# Designing an antibody Fv against a STAS domain-containing protein from Gallaecimonas

Target sequence: MERISLPQRLTVAQTPELWGSWKGFQKQELVVDVKDVHQVDVAGLQLLLKLKLANQLTWEAHSDALYQAASLAGVEAMLALPGQQEGQS

Starting Fv, with VH and VL each numbered sequentially: VH: EVQLVESGGGLVQPGGSLRLSCAASGLTDNNDHSRWVRQAPGKGLEWVSLINNSGQTDYADSVKGRFIISRHNSKNILYLQMNSLRAEDTAVYFCARLFVKTSEEVWGQGTAVTVSA VL: DIQLTQSPSFLSASVGDRVTITCRASQGINKFLAWYQQKPGRAPKLLIYAASNLQSGVPSRFSGSGSGTVFTLTISSLQPEDFATYYCQQRLRLPLTFGQGTKLEIK

Here is the predicted structure of the unmutated complex.
């Protein structure tokens, strides 16, 4: 499996560079480590959704900032982030 | 040590159904990519299906629409529901799990499915 | 889909020999290739992942090399327990396809 470590910031400022790195991943098994994420906006969440829709994506570790941003934006179930004990799917 | 044990194989007529189970023991976590792989008598290995911990699934074209992979995380059981079975589905079915944290890959010993009139 | 072709399909060798099995992919797969050993009536056993990384508990006489479209599995000094069928598998892109296998027999 290919491993991707997310940066501390997942905002519109980072999105073009991240997508440049990620656009080649299609129908691949990916592990995405979220432990360092501290700041997320809607552009960052949309980029993660694009990555997940194109691939078999499993999360590693936990980020409160990412989890809370996804929940607030209403995409927590689509992302299936770690720490969801009640089963969103 | 993680161990996988398949069950649910048997003899079934064409058009019938079976549900395979893969029970895991010795797990330290459930963060993995779980797979079914089959092997027809005297033939090579064929990947059948995958489910990951996010609940995403995928299937070989030969089984799409007929087979359903699922998992029960609290019981550590992987399932393969096989519907509309055909003679070409006759094989030994293996489960395999690739764990994210350890990068270990574990296989069961397989369960035999025979589809015959 | 990515097809894998192994050569040879059948190989006869003696204990102590150095053997090489080749896997060729129909398109580039980077280093996302695994090698398996399977004995009759048993589950496959992972030997090599990511083209060249030895799985834990696998003897060091096994090695893998290659990238892109051509990959090799090498056994540096064949042992009696190495007589089995060997499969390559690509892991770049679903569906996760296998090679047709190489049966290694004792001469």
């Amino acid at each position: 499996m290919e491993r991707i470590s997310l940066p501390q910031r997942l905002t519109v400022a980072q999105t073009p560079e991240l997508w440049g790195s990620w656009k080649g991943f299609q129908k691949q098994e990916l592990v995405v480590d979220v432990k360092d994420v501290h700041q997320v906006d809607v552009a960052g969440l949309q980029l993660l959704l694009k990555l997940k829709l194109a691939n078999q994506l499993t999360w590693e570790a936990h980020s409160d900032a990412l989890y809370q941003a996804a929940s607030l934006a209403g995409v927590e179930a689509m992302l299936a982030l770690p720490g969801q004990q009640e089963g969103q799917s | 040590e993680v161990q996988l044990v398949e069950s649910g194989g048997g003899l079934v007529q064409p058009g019938g159904s079976l549900r395979l189970s893969c029970a895991a023991s010795g797990l330290t976590d459930n963060n993995d990519h779980s797979r079914w792989v089959r092997q027809a008598p005297g033939k090579g290995l064929e990947w059948v299906s995958l489910i990951n911990n996010s609940g995403q699934t995928d299937y070989a074209d030969s089984v799409k629409g007929r087979f359903i992979i699922s998992r029960h995380n609290s019981k550590n059981i992987l399932y393969l529901q096989m519907n509309s079975l055909r003679a070409e589905d006759t094989a030994v079915y293996f489960c395999a799990r690739l764990f994210v944290k350890t990068s270990e890959e574990v296989w069961g010993q397989g369960t035999a499915v025979t589809v015959s009139a | 889909d990515i097809q894998l072709t192994q050569s040879p399909s059948f190989l006869s060798a003696s204990v102590g020999d150095r053997v090489t099995i080749t896997c060729r992919a129909s398109q580039g797969i980077n280093k996302f290739l695994a090698w398996y050993q399977q004995k009759p009536g048993r589950a496959p056993k992972l030997l090599i992942y990511a083209a060249s990384n030895l799985q834990s508990g696998v003897p060091s006489r096994f090695s893998g090399s290659g990238s892109g479209t051509v990959f090799t599995l090498t056994i540096s000094s064949l042992q009696p327990e190495d007589f089995a069928t060997y499969y390559c598998q690509q892991r770049l892109r679903l569906p996760l396809t296998f090679g047709q296998g190489t049966k290694l027999e004792i001469k």

All structures and binding outcomes here come from computation, and none has been measured.

## The heavy-chain loops

What does VH S103R, in CDR-H3, do to the starting design? The mutant is a better predicted binder. Serine makes no lasting contact with the target, whereas arginine lies against target R3. This brings like charges together, but arginines can stack through their flat guanidinium groups, and the added contact may outweigh the repulsion. The mutant becomes the template, the best design so far, on which further mutations are made.

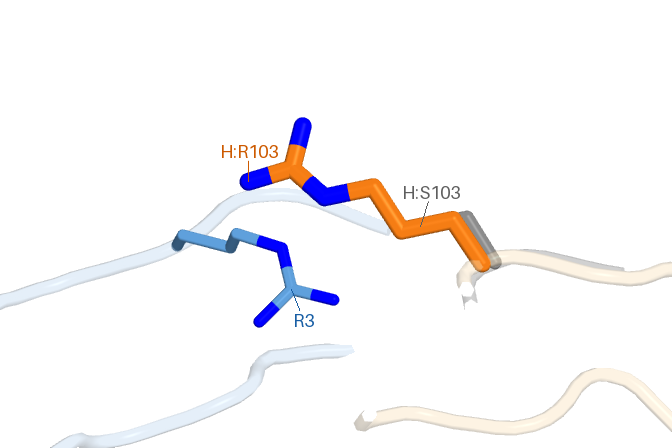
VH S103R beside target R3, with the old side chain in gray, the new one in orange and target residues in blue. These views use one predicted model apiece and draw its polar contacts as dashes; the discussion ignores those that don't recur across predictions.

How does the template respond to VH H33Q in CDR-H1? It is predicted to bind much more weakly. The histidine rests against target M1, E29, Q56 and T58 and hydrogen-bonds to E29 and T58. Glutamine can also form hydrogen bonds, but the mutant has no reliable pose on the target. A flexible amide may be unable to replace a rigid ring that offers both a flat surface and well-placed polar atoms. H33 stays.

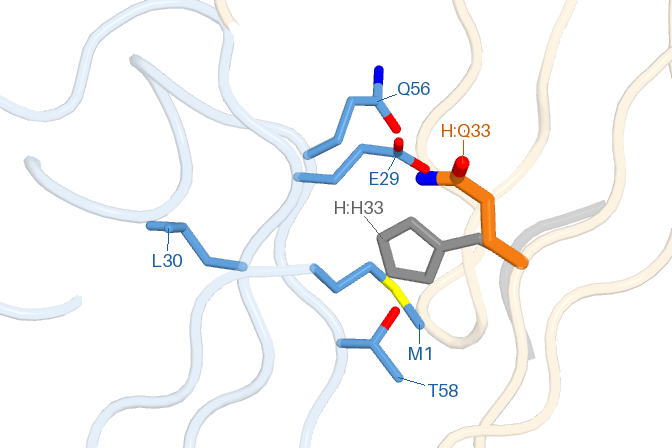
VH H33Q overlaid on the template's pose, with target M1, E29, L30, Q56 and T58.

What happens with VH N52I in CDR-H2? This design ranks far lower, and the template is unchanged. The asparagine hydrogen-bonds to target Q56, which isoleucine's branched hydrocarbon side chain cannot do. Losing that bond is a plausible cause, although the mutant's placement is too uncertain to show its contacts.

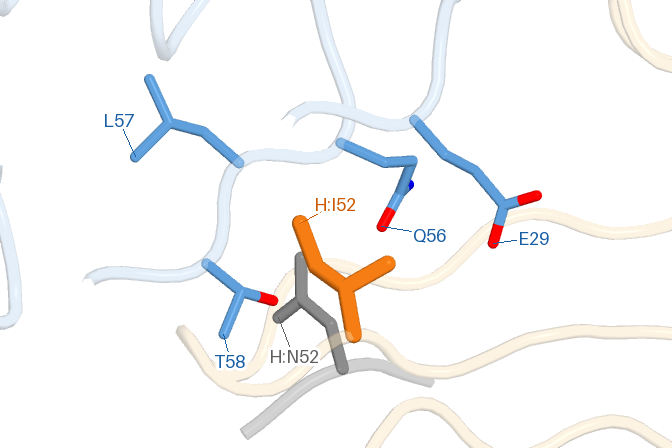
VH N52I overlaid on the template's pose, near target E29, Q56, L57 and T58.

And if VH N52R is combined with VL R93Y in CDR-L3? The pair makes a much poorer predicted binder and is dropped. In the template, VH N52 bonds to target Q56, while VL R93 bonds to the backbone of target Q26 and leans on K27. One mutation puts a long cation in place of a small amide, and the other trades a flexible donor for a stiff ring. No dependable pose emerges, and either change could be responsible.

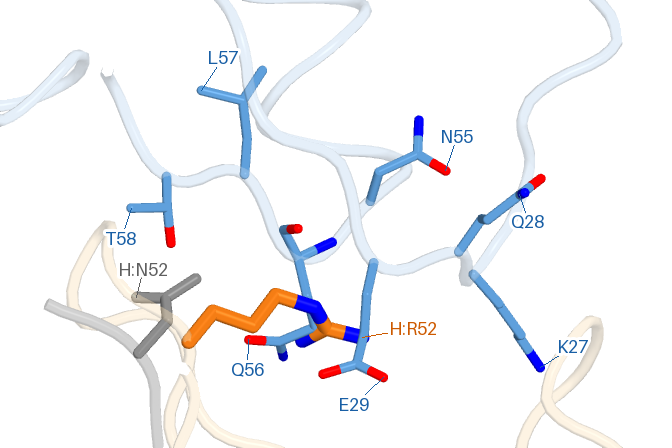
VH N52R overlaid on the template's pose, among target residues including E29, Q56 and T58.

How does VH H33N fare alongside VH R103S? The design ranks far below the template and is set aside. It gives up both the histidine's ring at target E29 and T58 and the arginine beside target R3, and its binding mode is unresolved. Returning to serine undoes the first trial's gain. The asparagine probably costs something too, as glutamine did, but it is not tested alone.

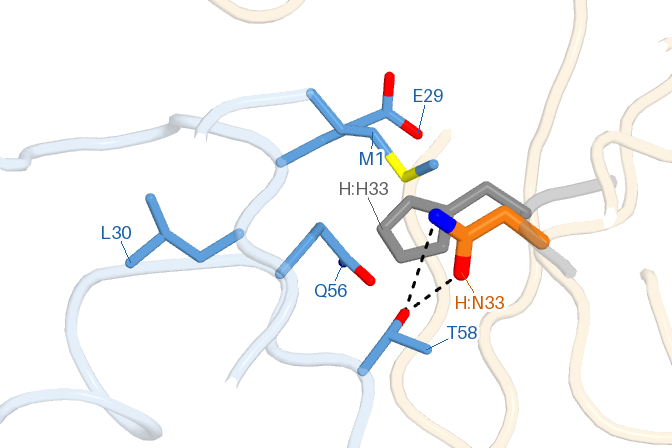
VH H33N with target M1, E29, L30, Q56 and T58.

## The end of CDR-H3 and other contact sites

What is the effect of VH R103H? The mutant is predicted to bind more weakly, so arginine stays. Histidine is shorter and mostly neutral, which should ease any repulsion from target R3 but might also sacrifice the contact. Without a trustworthy pose, that remains a guess.

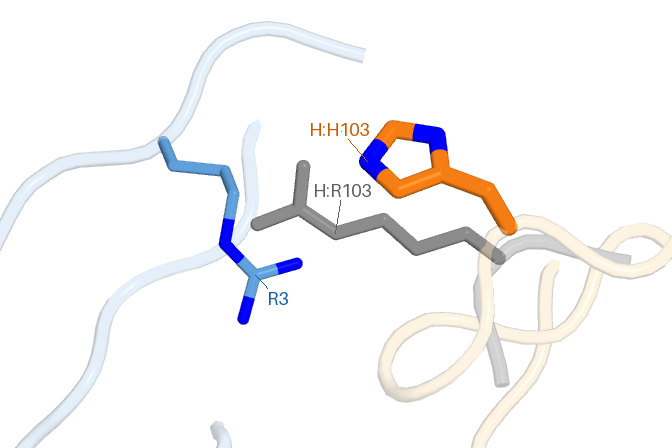
VH R103H near target R3.

What about removing the side chain with VH R103G? This mutant ranks lower and is not kept. Like the original serine, glycine has no persistent contact with the target. The result fits the idea that reaching target R3 is worth more than avoiding its charge.

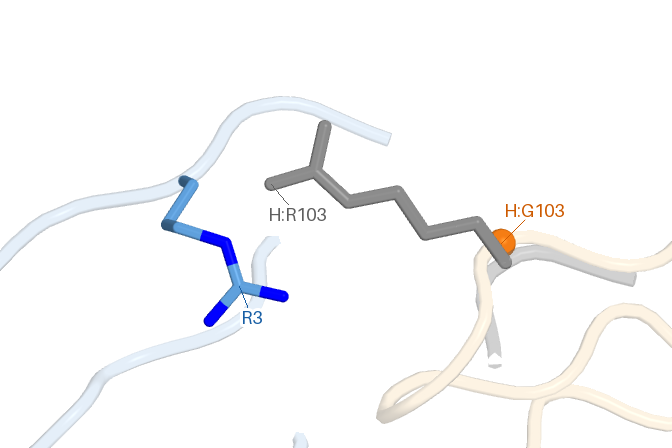
VH R103G near target R3.

What comes of pairing VH N52D with VL F32V in CDR-L1? The result is a far poorer predicted binder, and neither mutation is retained. Aspartate keeps the shape of the asparagine that bonds to target Q56, but adds a negative charge and loses the amide donor. Valine shortens a side chain that lies against target E2. The complex cannot be placed with confidence, and the two effects cannot be separated.

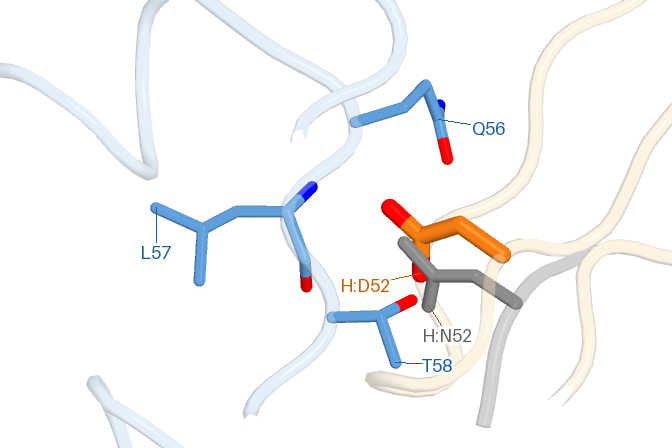
VH N52D overlaid on the template's pose, with target Q56, L57 and T58.

How does an aromatic ring do, with VH R103Y? It ranks below the template. Tyrosine could in principle stack against target R3 through a cation–π interaction, but there is no reliable pose to support this. Arginine stays, having outranked serine, histidine, glycine and tyrosine, perhaps because it combines reach with flexibility.

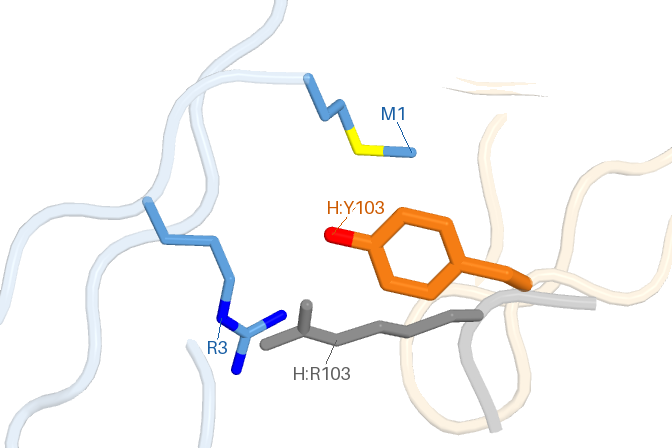
VH R103Y with target M1 and R3.

## The light chain and the VH loops

What does VL L92R do in CDR-L3? The mutant is predicted to bind much more tightly. Leucine only grazes the target loop at Q26, K27 and Q28, while arginine hydrogen-bonds to Q28 and the backbone of G24. A long donor seems to suit this polar loop, whose oxygen atoms leucine cannot satisfy.

Other contacts shift as well. VL K31 gains a salt bridge to target E2, VH N52 settles against target T58, and VL R93 bonds to the target G24 backbone while losing its packing with K27. This design becomes the template.

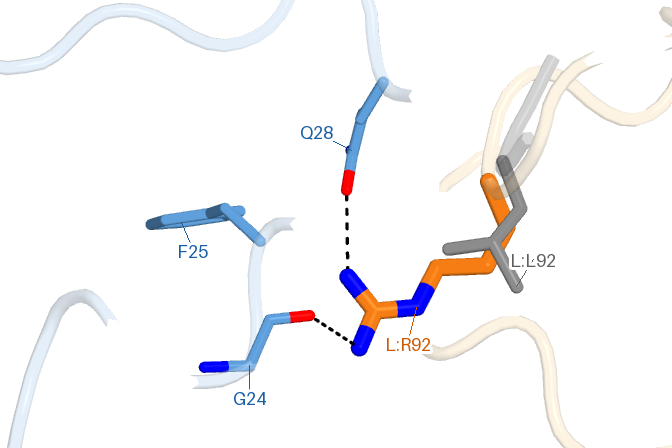
VL L92R with target G24, F25 and Q28.

What follows from VH K101R in CDR-H3? The design ranks about the same, and the template keeps lysine. Both side chains merely brush target E60. The charges are complementary, but neither residue forms a salt bridge, which may be why the swap matters little.

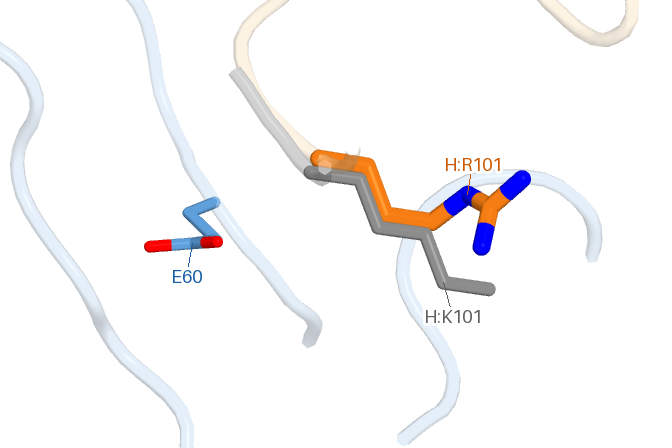
VH K101R near target E60.

How does the template take VH H33I? The mutant is a poorer predicted binder. Isoleucine still touches target M1 and T58, but loses histidine's hydrogen bonds to E29 and T58 and its packing with E29 and Q56.

CDR-H2 compensates in part: VH N52 bonds to the target L57 backbone, though it leaves T58, and VH N53 meets target T58 and the W59 backbone. Meanwhile, the backbone bond from VH V100 to target R3 and the salt bridge from VL K31 to target E2 disappear. Packing alone appears insufficient at this position, and H33 stays.

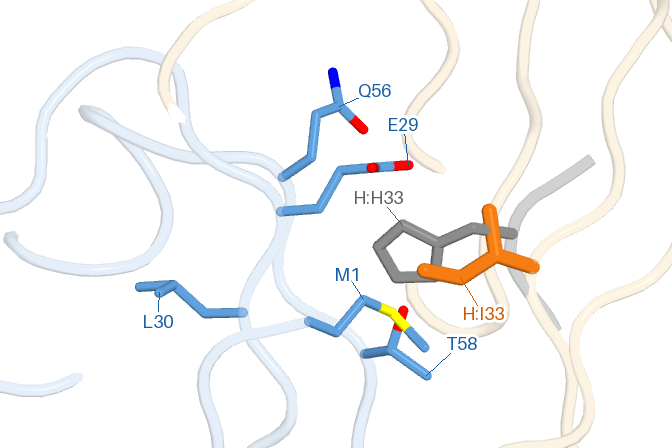
VH H33I with target M1, E29, L30, Q56 and T58.

What does VL N30R bring to CDR-L1? Predicted binding is essentially unchanged, and the mutation is not adopted. Asparagine has no stable contact, and arginine only skims target F25. Extra length apparently earns little without a bonding partner.

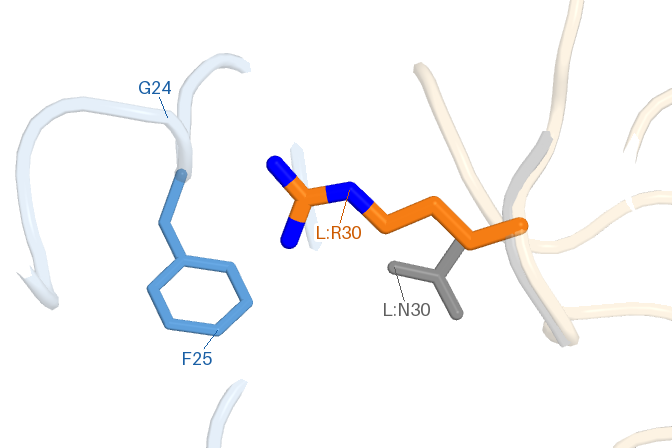
VL N30R near target G24 and F25.

## CDR-L1 and CDR-H2

What happens when VH T57N and VL F32N are made together? The design ranks far higher. At VL 32, phenylalanine lies against target E2 and Q28, whereas asparagine hydrogen-bonds to both, a natural match for these polar side chains. At VH 57, both old and new residues bond to target Q56 through their backbone.

Nearby, VH N52 trades its bond to target Q56 for one to the L57 backbone, which VH S54 releases, and VH H33 no longer rests on target Q56. The new VL bonds are a tempting explanation, but neither mutation is tested alone. Both enter the template.

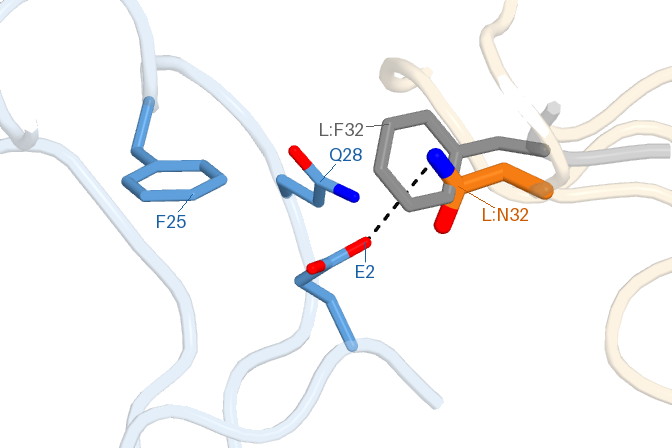
VL F32N with target E2, F25 and Q28.

How do VH Q56W and VH N57L fare together? The pair is predicted to bind far more weakly, and the template stands. The glutamine hydrogen-bonds to the backbone of target K52, N55 and L57 and to the K52 side chain, while nestling against K52 and Q56. Tryptophan keeps only the N55 backbone bond and lies against target N55 and Q56. Leucine at VH 57 loses the backbone bond to target Q56.

VH H33 and N52 pick up contacts with target Q56, but VL L94 loses its own, and VH S54 lets go of target K52. The bulkier, less polar pair probably disrupts a close-fitting network, though the blame cannot be divided.

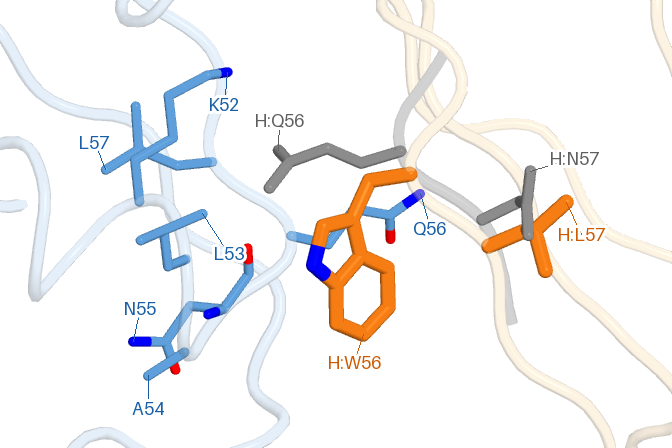
VH Q56W and VH N57L beside the target stretch from K52 to L57.

## The complete interface

The best design carries VH T57N, VH S103R, VL F32N and VL L92R. It is a far better predicted binder than the starting Fv, and its interface is modelled with confidence.

Final sequences: VH: EVQLVESGGGLVQPGGSLRLSCAASGLTDNNDHSRWVRQAPGKGLEWVSLINNSGQNDYADSVKGRFIISRHNSKNILYLQMNSLRAEDTAVYFCARLFVKTREEVWGQGTAVTVSA VL: DIQLTQSPSFLSASVGDRVTITCRASQGINKNLAWYQQKPGRAPKLLIYAASNLQSGVPSRFSGSGSGTVFTLTISSLQPEDFATYYCQQRRRLPLTFGQGTKLEIK

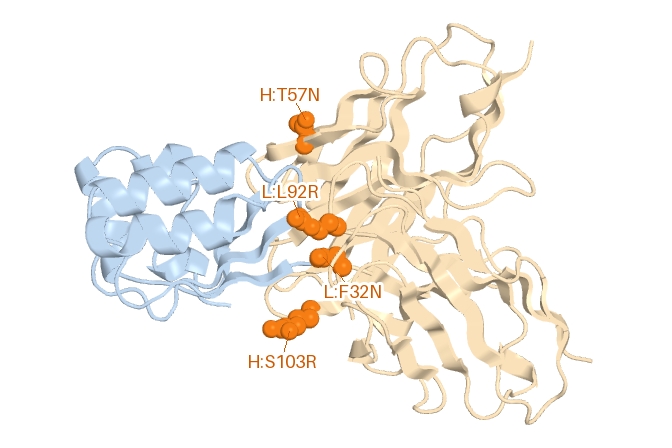
The whole final complex, with the target in pale blue, the binder in pale orange and side chains that differ from the start as orange spheres.

## What this target wants from a binder

Along the target's strands, the predictions favor well-placed polar side chains: histidine at VH 33 for target E29 and T58, the small amide of VH N52 near L57 and T58, and VH Q56 for the stretch from K52 to L57. Arginine is the preferred residue at VH 103, beside target R3, despite the shared charge.

On the light-chain side, they favor hydrogen-bond donors: arginine at VL 92 for target G24 and Q28, and asparagine at VL 32 for E2 and Q28, the latter tested only with VH N57. VL R93 holds the target Q26 backbone.

Other contacts persist without being tested by mutation. These include the salt bridge from VH R35 to target E29, bonds from VH N31, VH V100 and VL L94 to target W59, R3 and K27 respectively, and packing by VH L50 and L98.

The predictions argue against replacing VH H33 or N52, and against bulky hydrophobic residues at VH 56 and 57 together. They show no benefit from arginine at VH 101 or VL 30, where it scarcely reaches the target.